Design review: a minibinder for a Brachyspira leucine-rich repeat protein

A cysteine sits among the N-terminal loops that form the site on this target, a leucine-rich repeat protein from Brachyspira.

Target sequence: MKLPNNLETIPDSMLESCGSINTITIPASVKKIENSVFFYCKNFENIRFLNGNLQSMTVGKDIFAGCPLKNVYIPKNSSASDEEWRNTLGIKSTVKIIRE

Starting binder, 94 residues: DEIEEFLLRRSSRVLKIAKKFLKSSPNLDEYAELFLEAFKERARDFSPGFLASLFERVANKLEKEARSSKEEKIVSFILKMKKIIKEAAEELRR

Predicted structure:
């Protein structure tokens, strides 16, 4: 699944229960991810952010609840620390943050 | 039914987003595209005909409400989405 290139907001629960999504790339244009966007995406293991400016994004609650998330890919030169990304995304300590 | 409630909640959010966008003047086509892609993704797990029928029920109710409130841009958006989803369901059945 590919998100529209100029998408600014991913609305509350818009991608909830998308059972076939394994990997999704968040376009750099996205500034807001509302609550529960990926709630119960049962095969969702990998998410990739193209915007490395964490402060420019607003992230809602429980966006990965019910997901078997394994890896979060962020831009190599993101100035935000791994801890800042982890806290903003609400991800478990078992989830790897990978700078690419 | 949890599935029906889930789908009804999602359809209702499309209208809320359109209303919010009309106030801020962004392009609604991107959100229509996102909803269509989400519909196709769910149609892998649920019947496309079933999903389209649920969307149409919600869309018809929201269309009547928008017409009563004279929200013509929202009516136009709902009519566009009804057509797009119906066509997508027909294609996925094939």
């Amino acid at each position: 699944m590919k998100l529209p290139n100029n998408l600014e907001t991913i609305p509350d629960s818009m991608l909830e229960s998308c059972g076939s999504i394994n990997t999704i790339t968040i376009p750099a244009s996205v500034k807001k991810i509302e609550n529960s966007v990926f709630f119960y995406c049962k095969n969702f293991e990998n998410i990739r952010f193209l915007n490395g400016n964490l402060q420019s994004m607003t992230v809602g609650k429980d966006i990965f609840a019910g997901c078997p998330l394994k890896n979060v890919y962020i831009p190599k030169n993101s100035s935000a620390s791994d801890e800042e990304w982890r806290n903003t995304l609400g991800i478990k300590s078992t989830v790897k943050i990978i700078r690419e | 039914d949890e599935i029906e409630e889930f789908l009804l909640r999602r359809s209702s959010r499309v209208l809320k987003i359109a209303k919010k966008f009309l106030k801020s003047s962004p392009n609604l086509d991107e959100y229509a595209e996102l909803f269509l892609e989400a519909f196709k993704e769910r149609a892998r797990d649920f019947s496309p005909g079933f999903l389209a029928s649920l969307f149409e029920r919600v869309a018809n109710k929201l269309e009547k409400e928008a017409r009563s409130s004279k929200e013509e841009k929202i009516v136009s958006f709902i009519l566009k989405m009804k057509k797009i989803i119906k066509e997508a369901a027909e294609e996925l059945r094939r």

All structures and outcomes here come from comparing computed models of the complex, and none is measured. The starting binder has no reliable placement on the target. Each variant is built on the baseline, the best design up to that point, and compared with it.

Variant 1. L34Y with E37Q merits a look, because the pair is predicted to impair binding. Both substitutions lie in binder helix 2. Neither design docks reliably, so contacts cannot explain the difference, and the starting design remains the baseline.

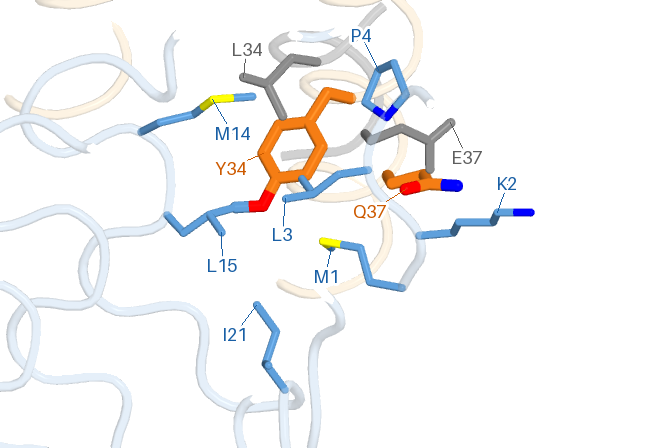
L34Y and E37Q, with old side chains gray, new ones orange, and target residues including M1, L3 and M14 blue. These views use one predicted model apiece and draw its polar contacts as dashes; some don't hold up in repeat predictions, and the text doesn't count them.

Variant 2. With K20Q, S24T and E41D in place, the binder is expected to bind far better, and it now takes a defined position. In helix 2, D41 lies against target C18 and S20 and hydrogen-bonds to the backbone of target G19 and S20. Q20 and T24, in helix 1, make no consistent contact. A short carboxylate plausibly suits this loop's backbone, although its effect is not isolated. All three substitutions carry forward.

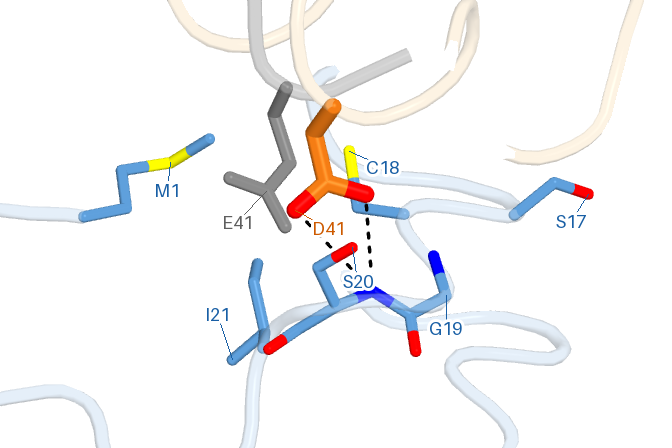
E41D beside target C18, G19 and S20.

Variant 3. F35L and D45Y leave the binder's predicted hold far looser, with no dependable docking. In the baseline, F35 of helix 2 rests on target M14, and loop residue D45 forms a salt bridge with target K42. Losing either the aromatic ring or the charge could be responsible. Both substitutions are dropped.

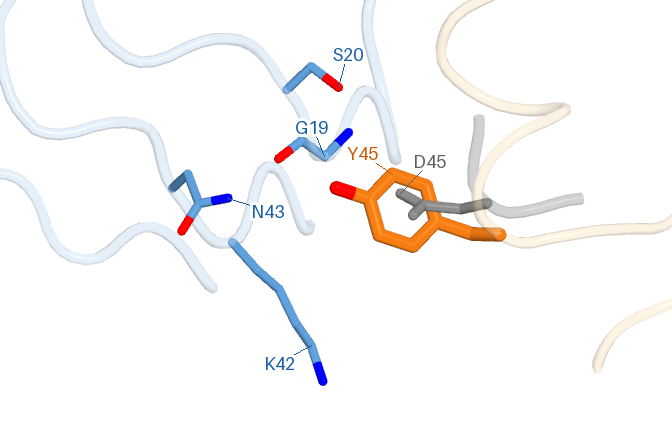
D45Y with target G19, S20, K42 and N43.

Variant 4. In the modelled complex, F21L with R42E binds far less favorably than the baseline and has no settled position. Binder F21 otherwise contacts target P11, while R42 hydrogen-bonds to the backbone of target M14 and E16 and leans on target C18. Glutamate cannot donate such bonds, a likely cost, though the smaller L21 may contribute. The baseline stands.

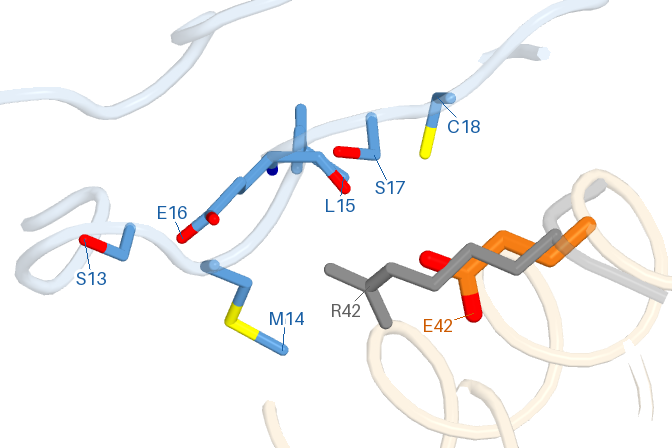
R42E alongside target M14, E16 and C18.

Variant 5. Y31V with F35L deserves attention, as it is predicted to impair binding severely. Baseline Y31, in helix 2, spans target L7, T9 and P11 and hydrogen-bonds to the T9 backbone. Valine lacks both that reach and the hydroxyl. Reliable docking disappears, as in variant 3, which shares F35L, so either substitution may be at fault. Neither is kept.

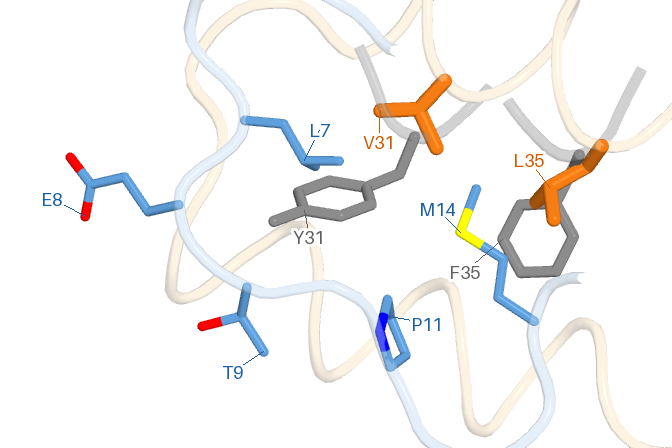
Y31V and F35L with target L7, T9, P11 and M14.

Variant 6. Carrying R10E and D41K, the binder is expected to bind worse. Binder position 10 loses its salt bridge to target E16. K41 touches target M1 and C18 but lacks the aspartate's backbone hydrogen bonds. A new salt bridge from binder K16 to target D12 apparently fails to compensate, and both charge reversals are discarded.

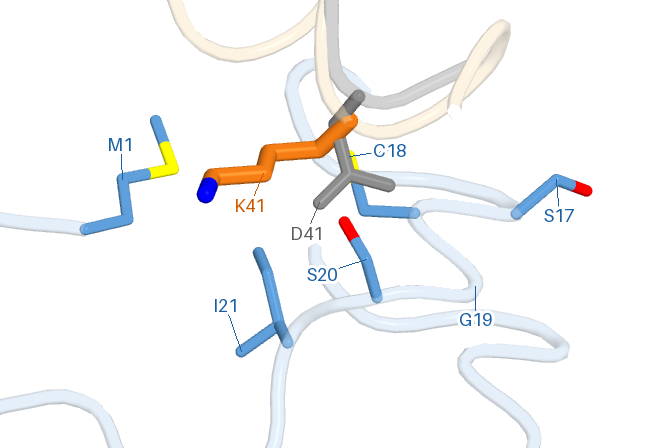
D41K near target M1, C18, G19 and S20.

Variant 7. R10H, Y31I and D41W make the computed hold much looser. Together they remove the side chains that pair with target E16 and bond to the backbone of target T9, G19 and S20. The variant cannot be placed reliably, so the losses cannot be apportioned. The baseline is unchanged.

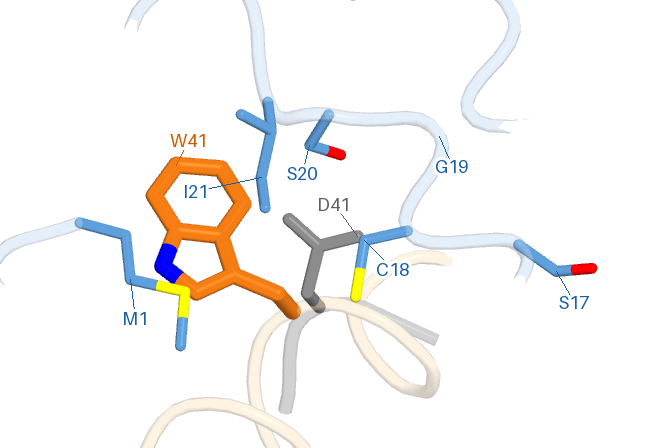
D41W with target C18, G19, S20 and I21.

Variant 8. When modelled, R13I with R42Q binds far more favorably than the baseline. In helix 1, position 13 trades a salt bridge with target D12 for nonpolar contact with target P11 and M14. Q42 preserves the arginine's backbone bonds and its contact with target C18, so a positive charge seems unnecessary there. The binder shifts: R10 gains bonds to the backbone of target S13 and M14, while F21 leaves target P11. Covering nonpolar surface is a plausible source of the gain, though neither substitution is tested alone. Both join the baseline.

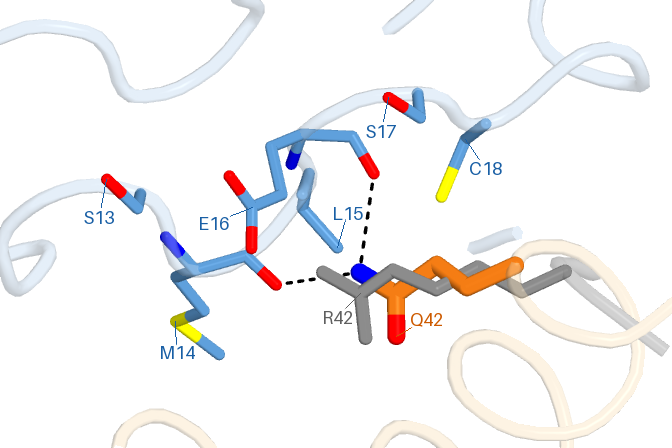
R42Q beside target M14, E16 and C18.

Variant 9. I17Y with E37G is of interest because predicted binding falls sharply. Y17 still meets target P11, but G37 only grazes target M1, where the glutamate makes fuller contact. Binder R10 also loses its salt bridge to target E16. Glycine may destabilize helix 2, or tyrosine may crowd helix 1. Neither carries forward.

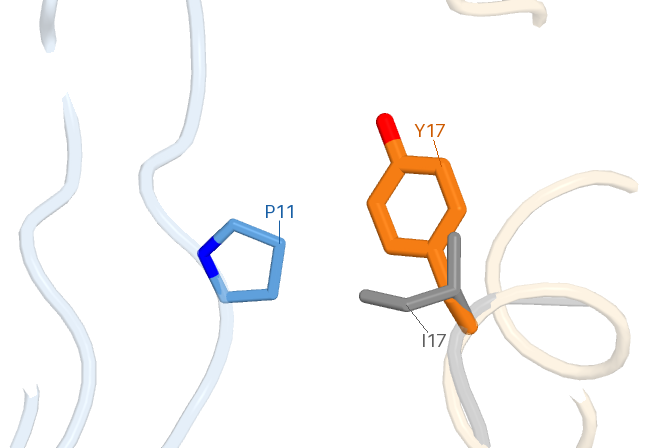
I17Y at target P11, with the old binder laid onto the new pose.

Variant 10. With I13F, E37W and Q42T, expected binding is far worse. F13 keeps target M14 but exchanges target P11 for D12, and W37 spreads over target M1, C18, S20 and I21. T42 loses the backbone bonds to target M14 and E16, probably for lack of reach, and binder R9 and R10 lose their salt bridges to target E16. The added aromatic contact seems a poor exchange, and the baseline stays.

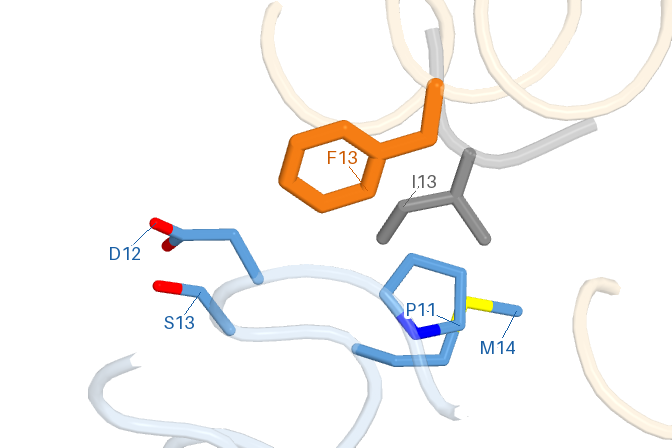
I13F with target P11, D12, S13 and M14.

Variant 11. Q20R and E30D loosen the predicted hold greatly. In the current baseline, Q20 hydrogen-bonds to the backbone of target E8 and T9. Arginine instead pairs with target E34, close to the like charge of target K32. D30 rests on target P4, while binder K16 loses target P11 and E34. Lost bonds and charge repulsion may both count. The pair is set aside.

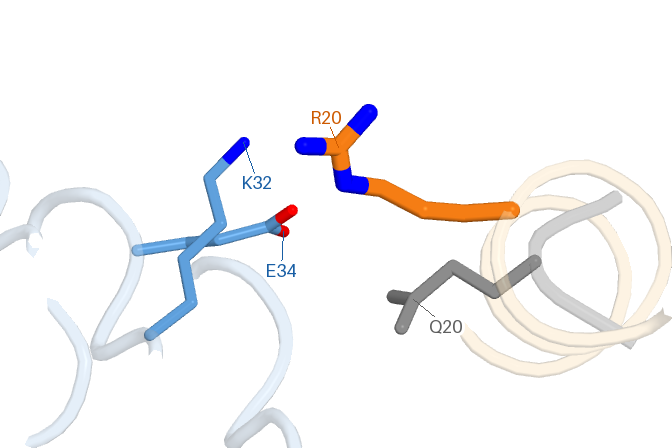
Q20R near target K32 and E34, with the old binder laid onto the new pose.

Variant 12. In the computed complex, the combination of E30T, L34M and R44T binds less favorably than the baseline. T30 contacts target K2 and P4, but M34 gives up target L3 while keeping M1 and M14, and loop residue T44 loses the arginine's bond to the target S17 backbone. Either loss could outweigh the new contact. None is retained.

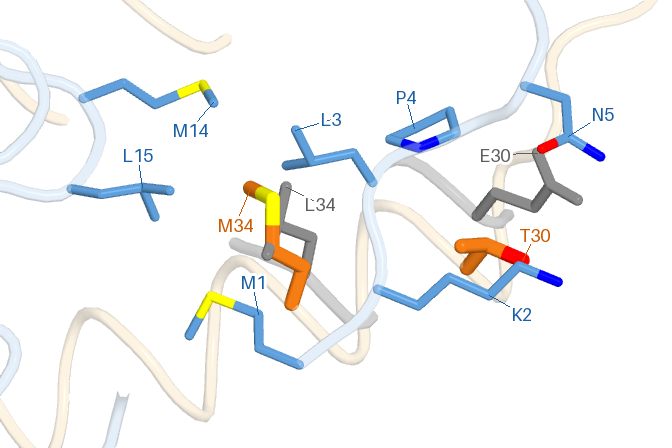
L34M and E30T with target M1, K2, L3, P4 and M14.

Variant 13. K16W with S25H bears examining, since it is predicted to weaken binding greatly. W16 lies on target T9 and P11 but cannot keep the lysine's salt bridge to target E34. Binder I13 and I17 both lose target P11, suggesting that the bulky ring displaces them. Loop residue H25 only brushes target N6 and E8. The baseline holds.

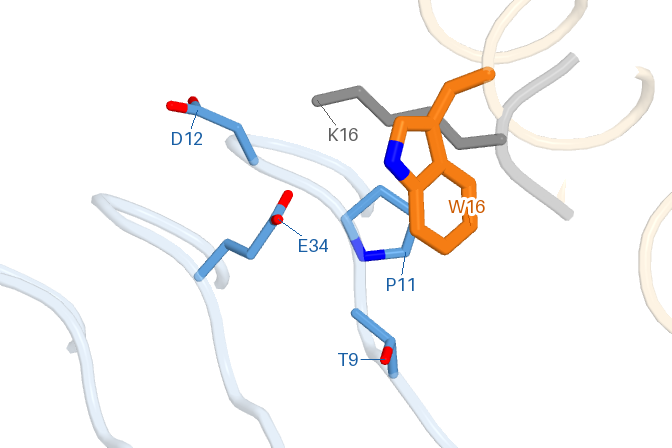
K16W among target T9, P11, D12 and E34.

Variant 14. Given R9Q, S25Y and Q42I, the binder is expected to bind far worse and has no trustworthy placement. R9Q removes a charge partner of target E16, and isoleucine cannot reproduce the bonds from Q42 to the target backbone. These look costlier than replacing the peripheral S25, but the effects are not separated. All are dropped.

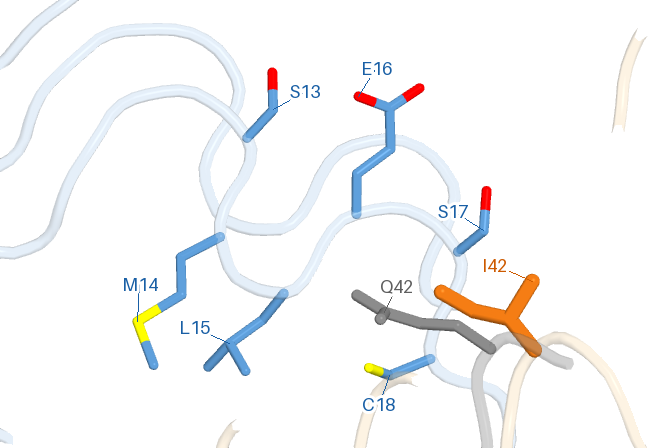
Q42I alongside target M14, E16 and C18.

Variant 15. F6L, E30N and L34M leave the modelled hold looser. L6 loses a marginal contact with target E16, N30 hydrogen-bonds to target N6, and M34 exchanges target M1 for L7. The binder shifts, separating I13 from target P11 and breaking the R10 salt bridge to target E16, which may explain the decline. The baseline is kept.

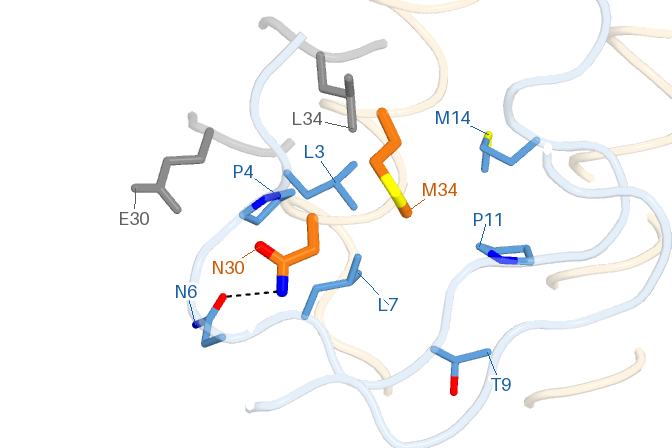
L34M and E30N with target L3, P4, N6, L7 and M14.

Variant 16. In the modelled complex, L34F with R94Q binds more favorably than the baseline. F34 retains the leucine's contacts with target M1, L3 and M14 and adds target K2, P4 and L15. Binder E30 also gains a hydrogen bond to target N5. Binder position 94 has no lasting contact before or after, so the ring's broader fit on this mostly nonpolar patch is the likelier cause. Both are kept.

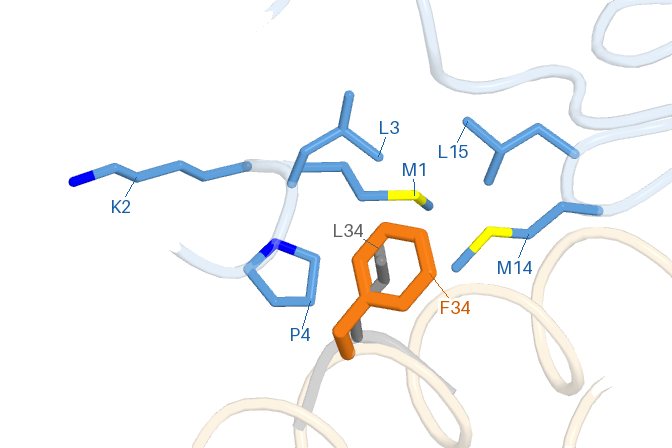
L34F with target M1, K2, L3, P4, M14 and L15.

Variant 16 is the best design overall, with a well-defined interface and far better predicted binding than the start. It carries R13I, K20Q, S24T, L34F, E41D, R42Q and R94Q.

Final sequence: DEIEEFLLRRSSIVLKIAKQFLKTSPNLDEYAEFFLEAFKDQARDFSPGFLASLFERVANKLEKEARSSKEEKIVSFILKMKKIIKEAAEELRQ

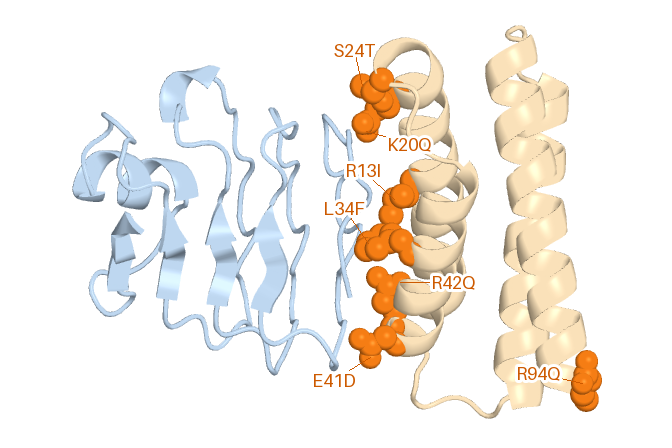
The final complex, with the target pale blue, the binder pale orange and side chains that differ from the start as orange spheres.

The predictions favor a binder that covers the target's nonpolar patch and hydrogen-bonds to the surrounding loop backbone. The cover comes from phenylalanine at binder position 34, over target M1, L3, P4, M14 and L15, and from isoleucines at 13 and 17, around target P11. Backbone bonds come from aspartate at 41, glutamines at 20 and 42, and arginine at 44. Binder R9 and R10 supply positive charge for target E16, as K16 does for target E34.

The predictions disfavor reversing the charge at binder positions 10 or 41, acidic or branched side chains at 42, bulky aromatics at 13, 16 or 17, arginine at 20, methionine at 34, and smaller replacements for Y31 or F35. Every variant combines substitutions, so each of these preferences remains an inference.